Side-chain recognition between a minibinder and a DUF4325 protein

The target was a DUF4325 domain-containing protein from Pseudomonadota: MDVIRVVQDFHPRPAGRYPADGEGNGTTFRERFLLPALRNRTPVVVDLDGAPGYPSSFLEEAFGGLVREQVKPEVIREFLKFKYSQPGFKRYERRIWEHIDRASMVSN

The starting design was an 86-residue minibinder: DALTVEERIFRALDPAADRAVRRLERELRRRGFSRREVRRRTYAFHVALEPLQQAIAAAVGDVPEALRLFRRRARRLARRYLRRDV

The predicted pose of the binder on its target:
């Protein structure tokens, strides 16, 4: 089981969709951390703590983008989990699943 | 799928934050900031909006009030990112 600590392993201030937006962008996070684990069906826990927050565009690109990269939603639900303890961070997990579900509706 | 007032507030603030970022981006371009400066400033502003949303959701329990407060505070915050001496 891999634990991806967003702040410690990727970037302390995640935001943006594409590399041109900044180093903490959602495309880079998806490609470097999420896709390798999910394509190999390796359980992964994403630790959200430590960041100031997660802009919606970052979350949509990183996680909704998994569906666009042809990772099946059932694989995502089985192998992707979240960890957080900061107040209000439950909303980021809820938003992530909404982005994944919305992207799945478009692909059908 | 019962949403708390807090969750309804965050759902309302998300698109408002996106609009605020796009507005800042356009104004920076209109004022002639370089592409790199536009990217750097909009990135930093977008990051700063997240704790602002959290503070508003903690302080008010009403969606229209949260939106009014967010728009006012986001406009005030955006002015920092239009200054050339940063």
């Amino acid at each position: 089981m891999d634990v991806i600590r967003v702040v410690q392993d990727f970037h302390p201030r995640p935001a943006g969709r594409y590399p041109a937006d900044g180093e903490g962008n959602g495309t880079t996070f998806r490609e470097r951390f999420l896709l390798p684990a999910l394509r190999n069906r390796t359980p992964v826990v994403v630790d959200l703590d430590g960041a100031p927050g997660y802009p919606s565009s970052f979350l949509e690109e990183a996680f909704g983008g998994l569906v666009r990269e042809q990772v099946k939603p059932e694989v995502i639900r089985e192998f992707l989990k979240f960890k957080y303890s900061q107040p209000g961070f439950k909303r980021y997990e809820r938003r992530i699943w909404e982005h994944i579900d919305r992207a799945s509706m478009v692909s059908n | 799928d019962a949403l708390t007032v807090e969750e309804r507030i965050f759902r309302a603030l998300d698109p408002a934050a996106d609009r605020a970022v796009r507005r800042l981006e356009r104004e920076l371009r209109r004022r002639g900031f370089s592409r790199r400066e536009v990217r750097r400033r909009t990135y930093a502003f977008h990051v700063a909006l997240e704790p602002l949303q959290q503070a508003i959701a903690a302080a008010v329990g009403d969606v229209p009030e949260a939106l009014r407060l967010f728009r006012r505070r986001a406009r005030r915050l955006a002015r920092r990112y239009l200054r050339r001496d940063v």

The site on the target comprised a loop-rich stretch from H11 to G24, an uncharged segment from P52 to S57, and a largely basic helix bearing R91, Y92, R94, R95 and E98. The binder's first helix faced that helix, while its second ran mainly across the other two regions. All structures here were computed, and every effect on binding should be read as a prediction drawn from them. Each mutant was made from, and compared with, the best design so far, called the incumbent.

The change F10L, in the binder's first helix, was predicted to weaken binding greatly. F10 had rested against target R91, and the leucine mutant could not be placed reliably. An aromatic ring offers a broad, flat face to an arginine, which a branched aliphatic group may have been unable to replace.

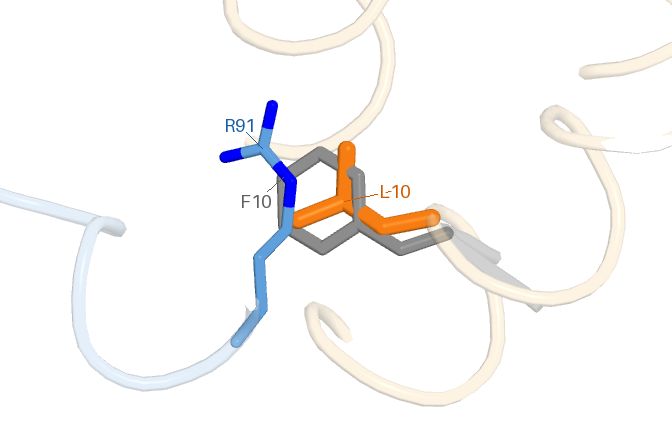
F10L beside target R91, with the old side chain in gray, the new one in orange and target residues in blue. Dashes in these pictures mark polar contacts in a single prediction; the text counts only contacts that most of the models share.

With E50W, in the second helix, computed binding went down sharply. The glutamate had lain against target G53, Y54 and P55, forming a salt bridge to R91 and a hydrogen bond to Y92. No dependable pose emerged for the mutant, whose indole may have been too large for this surface.

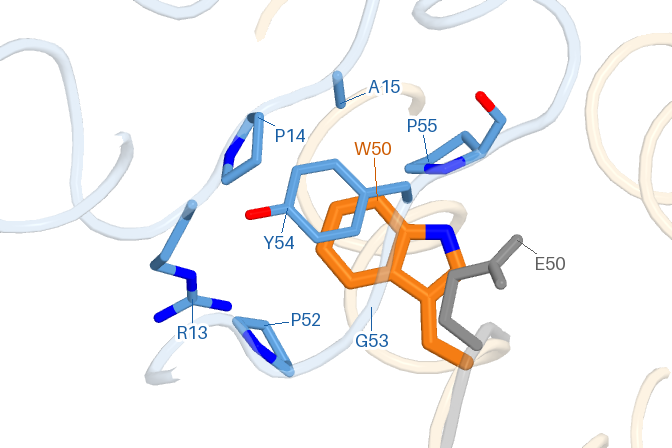
E50W laid onto the earlier pose, near target R13 to A15 and P52 to P55.

The double mutant V47L and E50D underperformed in silico. Binder V47 had touched target R13 and P52, a helical turn from E50. One side chain grew as the other shortened, but the resulting complex was uncertain, and the loss could not be assigned to either change.

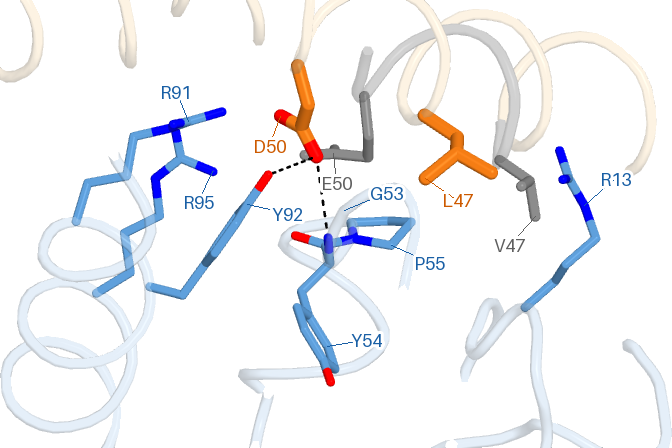
V47L and E50D with target R13, G53 to P55, R91, Y92 and R95.

Predicted affinity rose greatly with E50L, which became the incumbent. Leucine kept the packing on target G53, Y54 and P55 while giving up the polar bonds to R91 and Y92. Binder E6 and E7 now formed salt bridges with target R91, although binder P51 lost contact with target P52. The uncharged loop probably suited a modest hydrocarbon group better than a carboxylate, which is costly to remove from water.

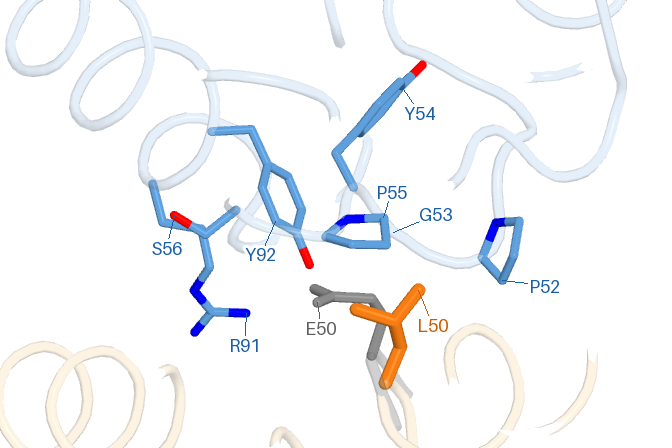
E50L with target P52 to S56, R91 and Y92.

On this new background, H46G was predicted to bind much worse. The histidine, in the second helix, had leaned on target P55, and without it the binder found no well-defined position. Glycine offers no side chain for packing and also tends to loosen helices, so either effect could have contributed.

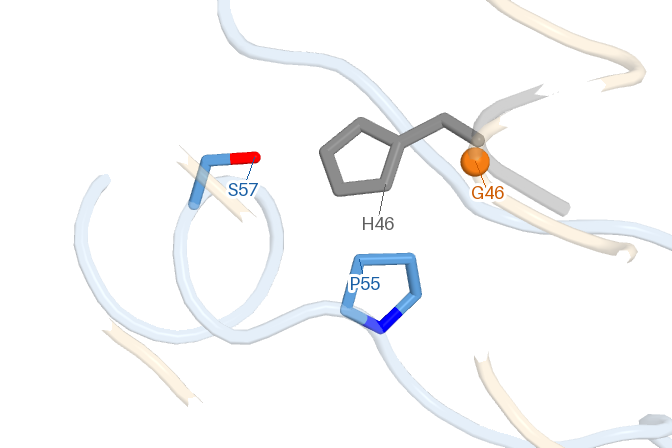
H46G near target P55 and S57.

R39N, earlier in the same helix, underperformed badly in silico. Arginine had packed against target A20. Asparagine instead touched target A15 and D21 and hydrogen-bonded to the backbone of A15, G16 and D21, with the binder in a different pose. The short amide's new bonds apparently did not make up for leaving the original arrangement.

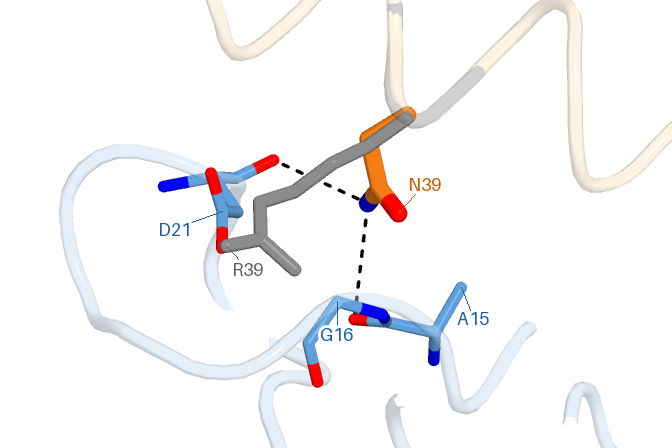
R39N with target A15, G16 and D21, the old binder laid onto the new pose.

Predicted affinity fell steeply with L50F. The ring retained leucine's contacts with target G53, Y54 and P55 and also reached P52, yet binder E6 and E7 lost their salt bridges to target R91. The extra bulk may have disturbed the seating of the first helix, so that a local gain in contact carried a cost elsewhere.

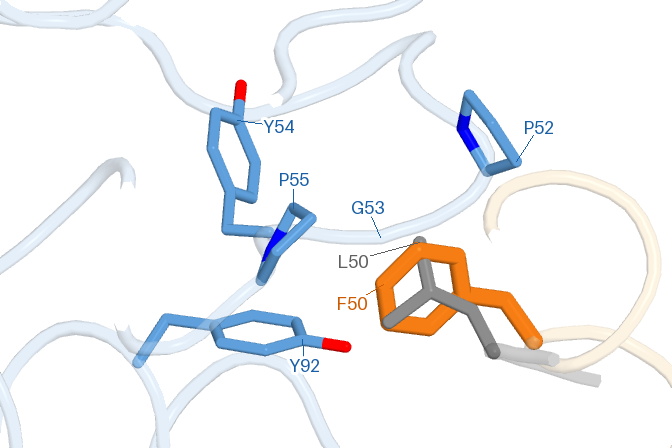
L50F with target P52 to P55 and Y92.

The first-helix change R11Q was predicted to weaken binding substantially. Arginine had formed a salt bridge with target E98 while lying against the similarly charged R95. Glutamine kept that packing and removed the repulsion, but offered E98 only a hydrogen bond, and the bridges from binder E6 and E7 to target R91 disappeared. The ion pair was probably worth more than the repulsion cost.

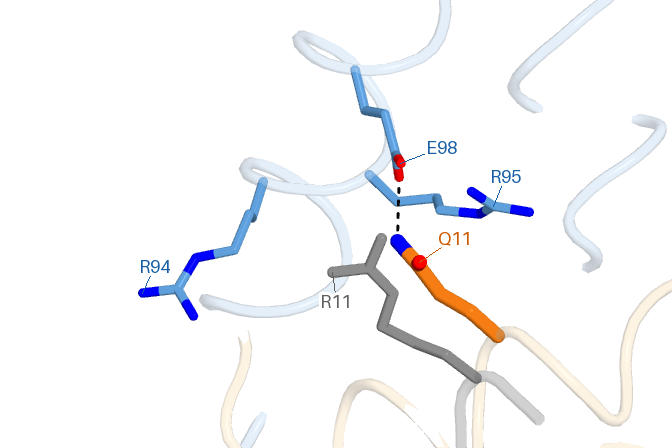
R11Q with target R94, R95 and E98.

When D14Q was combined with V47W, computed binding went far down. Binder D14 had touched target S56 and paired with R95, while binder V47 had rested on target R13. The mutant gave no trustworthy complex, leaving lost charge and added bulk as explanations that could not be separated.

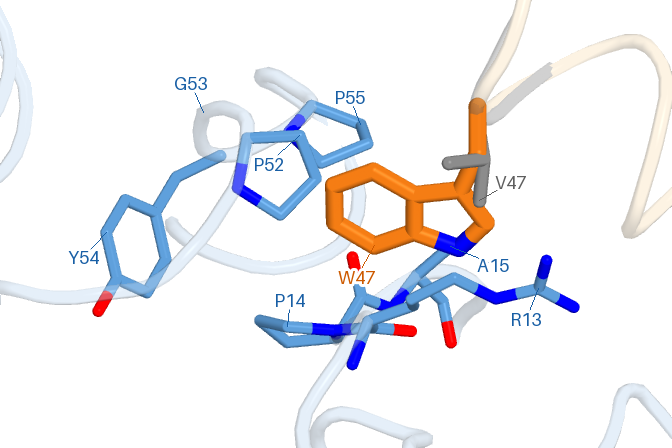
V47W laid onto the earlier pose, near target R13 to A15 and P52 to P55.

The mutant carrying D14S and R39Q was also predicted to bind much worse. Serine could not reproduce the salt bridge to target R95, and glutamine replaced the arginine that had covered target A20. Its placement was unresolved, and because D14 again changed with a partner, that residue's own contribution remained uncertain.

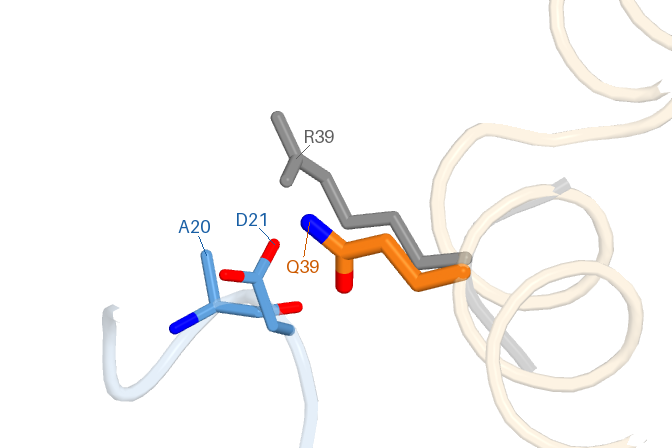
R39Q laid onto the earlier pose, beside target A20 and D21.

E25R outperformed the incumbent in silico and was carried forward alongside E50L. The glutamate, in the first helix, had made no lasting contact with the target, whereas arginine formed a salt bridge with target D21. Binder E7 also switched from target R91 to R94, and binder R39 gained a hydrogen bond to the backbone of target P19. Reversing the charge seems to have extended the interface to an available acid.

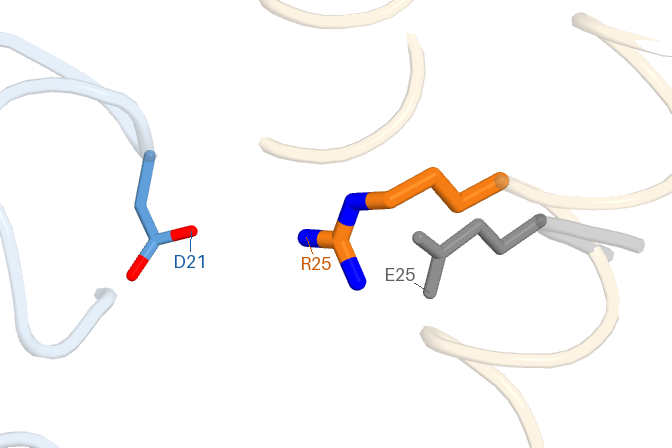
E25R and target D21.

With Y43F, in the second helix, predicted affinity fell sharply. Tyrosine had nestled among target H11, A15, G22 and G24 and hydrogen-bonded to the backbone of R13, A15 and G24. Phenylalanine lacks only the hydroxyl, yet the mutant had no reliable binding geometry, suggesting that this one group anchored the ring in the loops.

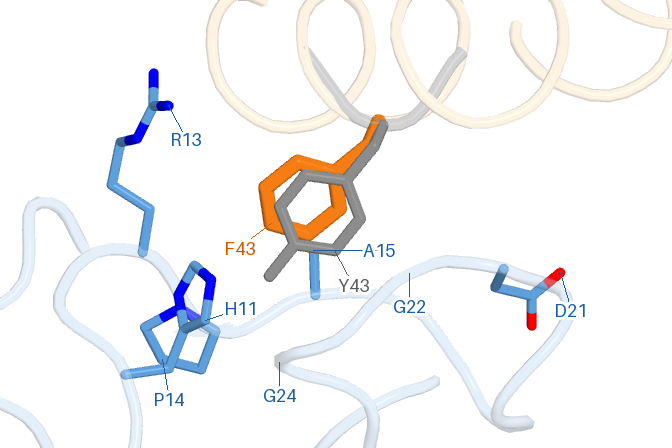
Y43F laid onto the earlier pose, among target H11, R13 to A15, D21, G22 and G24.

Q54K, farther along that helix, was predicted to weaken binding severely. The binder's glutamine had hydrogen-bonded to target Y92. The lysine mutant could not be positioned with confidence, but a positive charge would plausibly have been unwelcome so near target R91.

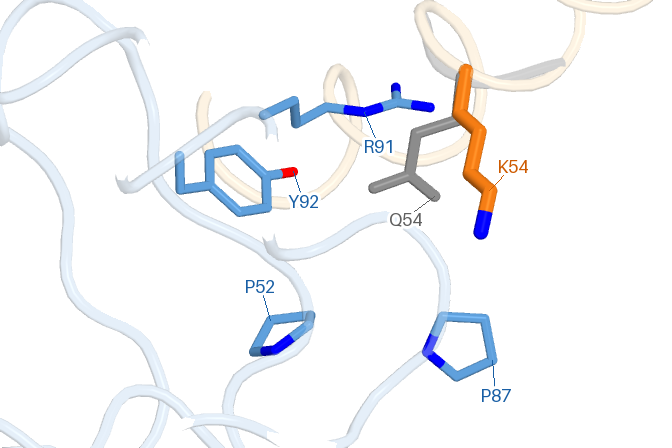
Q54K laid onto the earlier pose, near target P52, P87, R91 and Y92.

Computed binding went down steeply for F10V. In the incumbent, the ring lay against both target R91 and Y92, and with valine no convincing complex formed. Together with the leucine result, this suggested that smaller aliphatic groups could not cover the same surface.

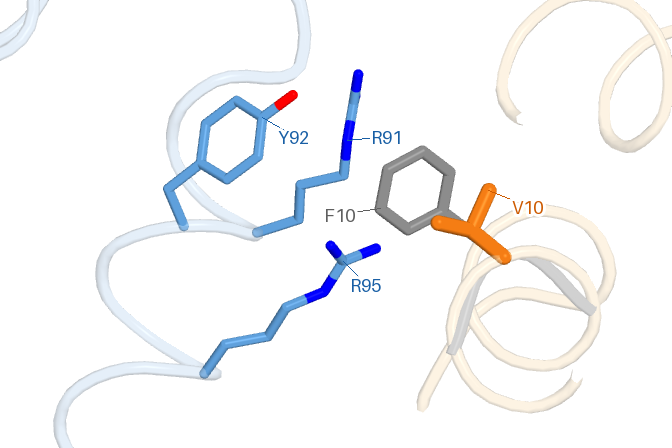
F10V with target R91, Y92 and R95.

H46I underperformed in silico by a wide margin. Isoleucine preserved the contact with target P55 and added A15, but binder F10 came away from target R91 and Y92, and binder L3 from target R94. Since glycine had also fared poorly, histidine's particular shape may have helped both helices to sit on the target at once.

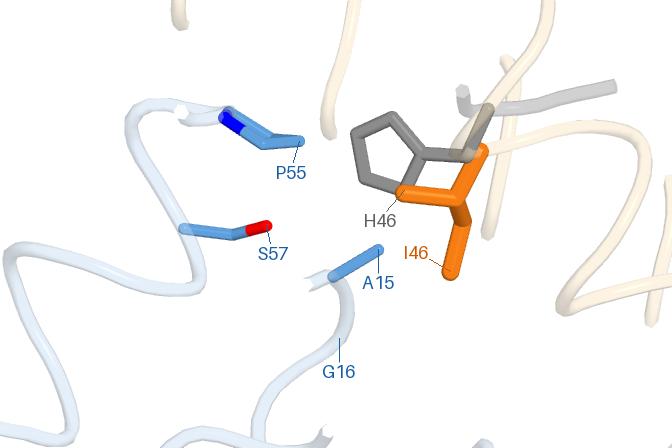
H46I with target A15, G16, P55 and S57.

The paired changes L3G and E7D were predicted to strengthen binding, and this mutant became the incumbent. In the binder's N-terminal loop, glycine only grazed target R94, where leucine had packed. Aspartate bridged both target R91 and R94, whereas glutamate had bridged only R94. Binder D1 gained a salt bridge to target K90 and a backbone hydrogen bond to R94, while binder D14 lost a hydrogen bond to target S56. Better charge pairing may explain the gain, though neither change was tested alone.

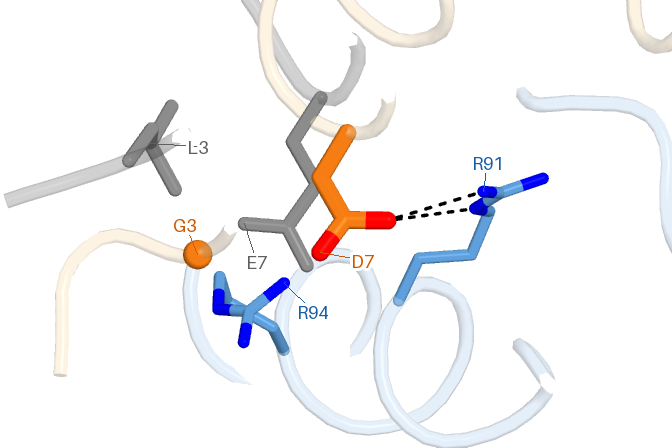
L3G and E7D with target R91 and R94.

L50Y together with Q54F was predicted to bind far worse. Leucine had covered target P52 through P55, while the glutamine by then only brushed target R91. No clear pose was obtained. Crowding at binder position 50 would fit the results for tryptophan and phenylalanine there, but Q54F may have shared in the loss.

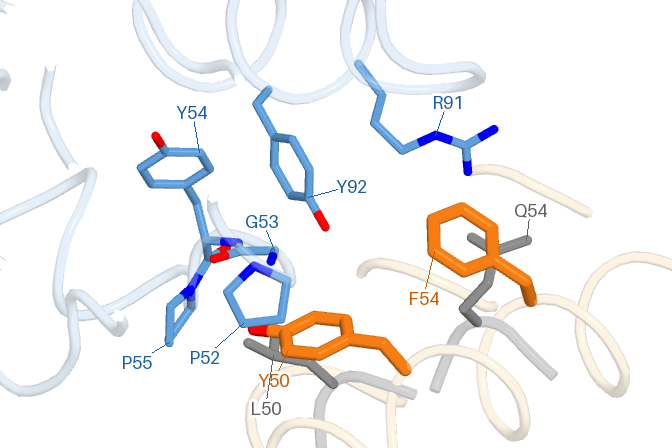
L50Y and Q54F with target P52 to P55, R91 and Y92.

The best design overall carried L3G, E7D, E25R and E50L. Its interface was modeled with confidence, and it was predicted to bind far better than the starting design.

Its sequence was: DAGTVEDRIFRALDPAADRAVRRLRRELRRRGFSRREVRRRTYAFHVALLPLQQAIAAAVGDVPEALRLFRRRARRLARRYLRRDV

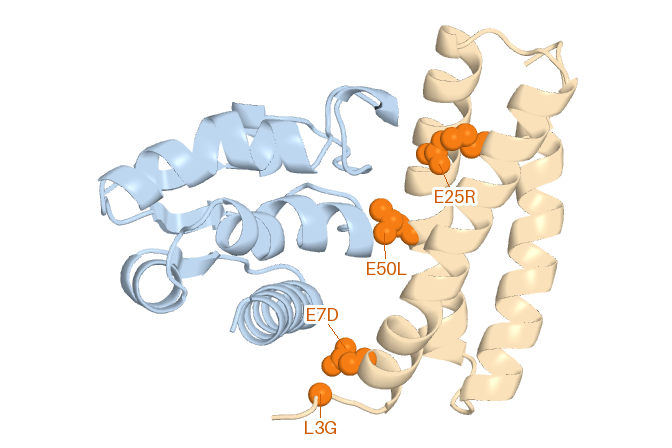
The whole final complex, with the target in pale blue, the binder in pale orange and the side chains that differ from the start as orange spheres.

The predictions favored a binder whose first helix complemented the target's charges. Acids at binder positions 6, 7 and 14, joined by the terminal D1, faced target K90, R91, R94 and R95, while arginines at binder positions 11 and 25 paired with target E98 and D21, respectively. Amid these charges, binder position 10 did best with an aromatic ring against target R91 and Y92.

On the second helix, the predictions favored a close fit to the target's loops: leucine at 50 against target P52 to P55, tyrosine at 43 for its hydrogen bonds to the target backbone, histidine at 46 and arginine at 39. Valine at 47 was retained, though larger residues were tried there only in pairs of changes. The models argued against aromatic bulk or an acid at 50, lysine at 54, smaller aliphatic groups at 10, and loss of the charge at 11 or the hydroxyl at 43. They also disfavored added local contacts that came at the expense of the first helix's hold on the target.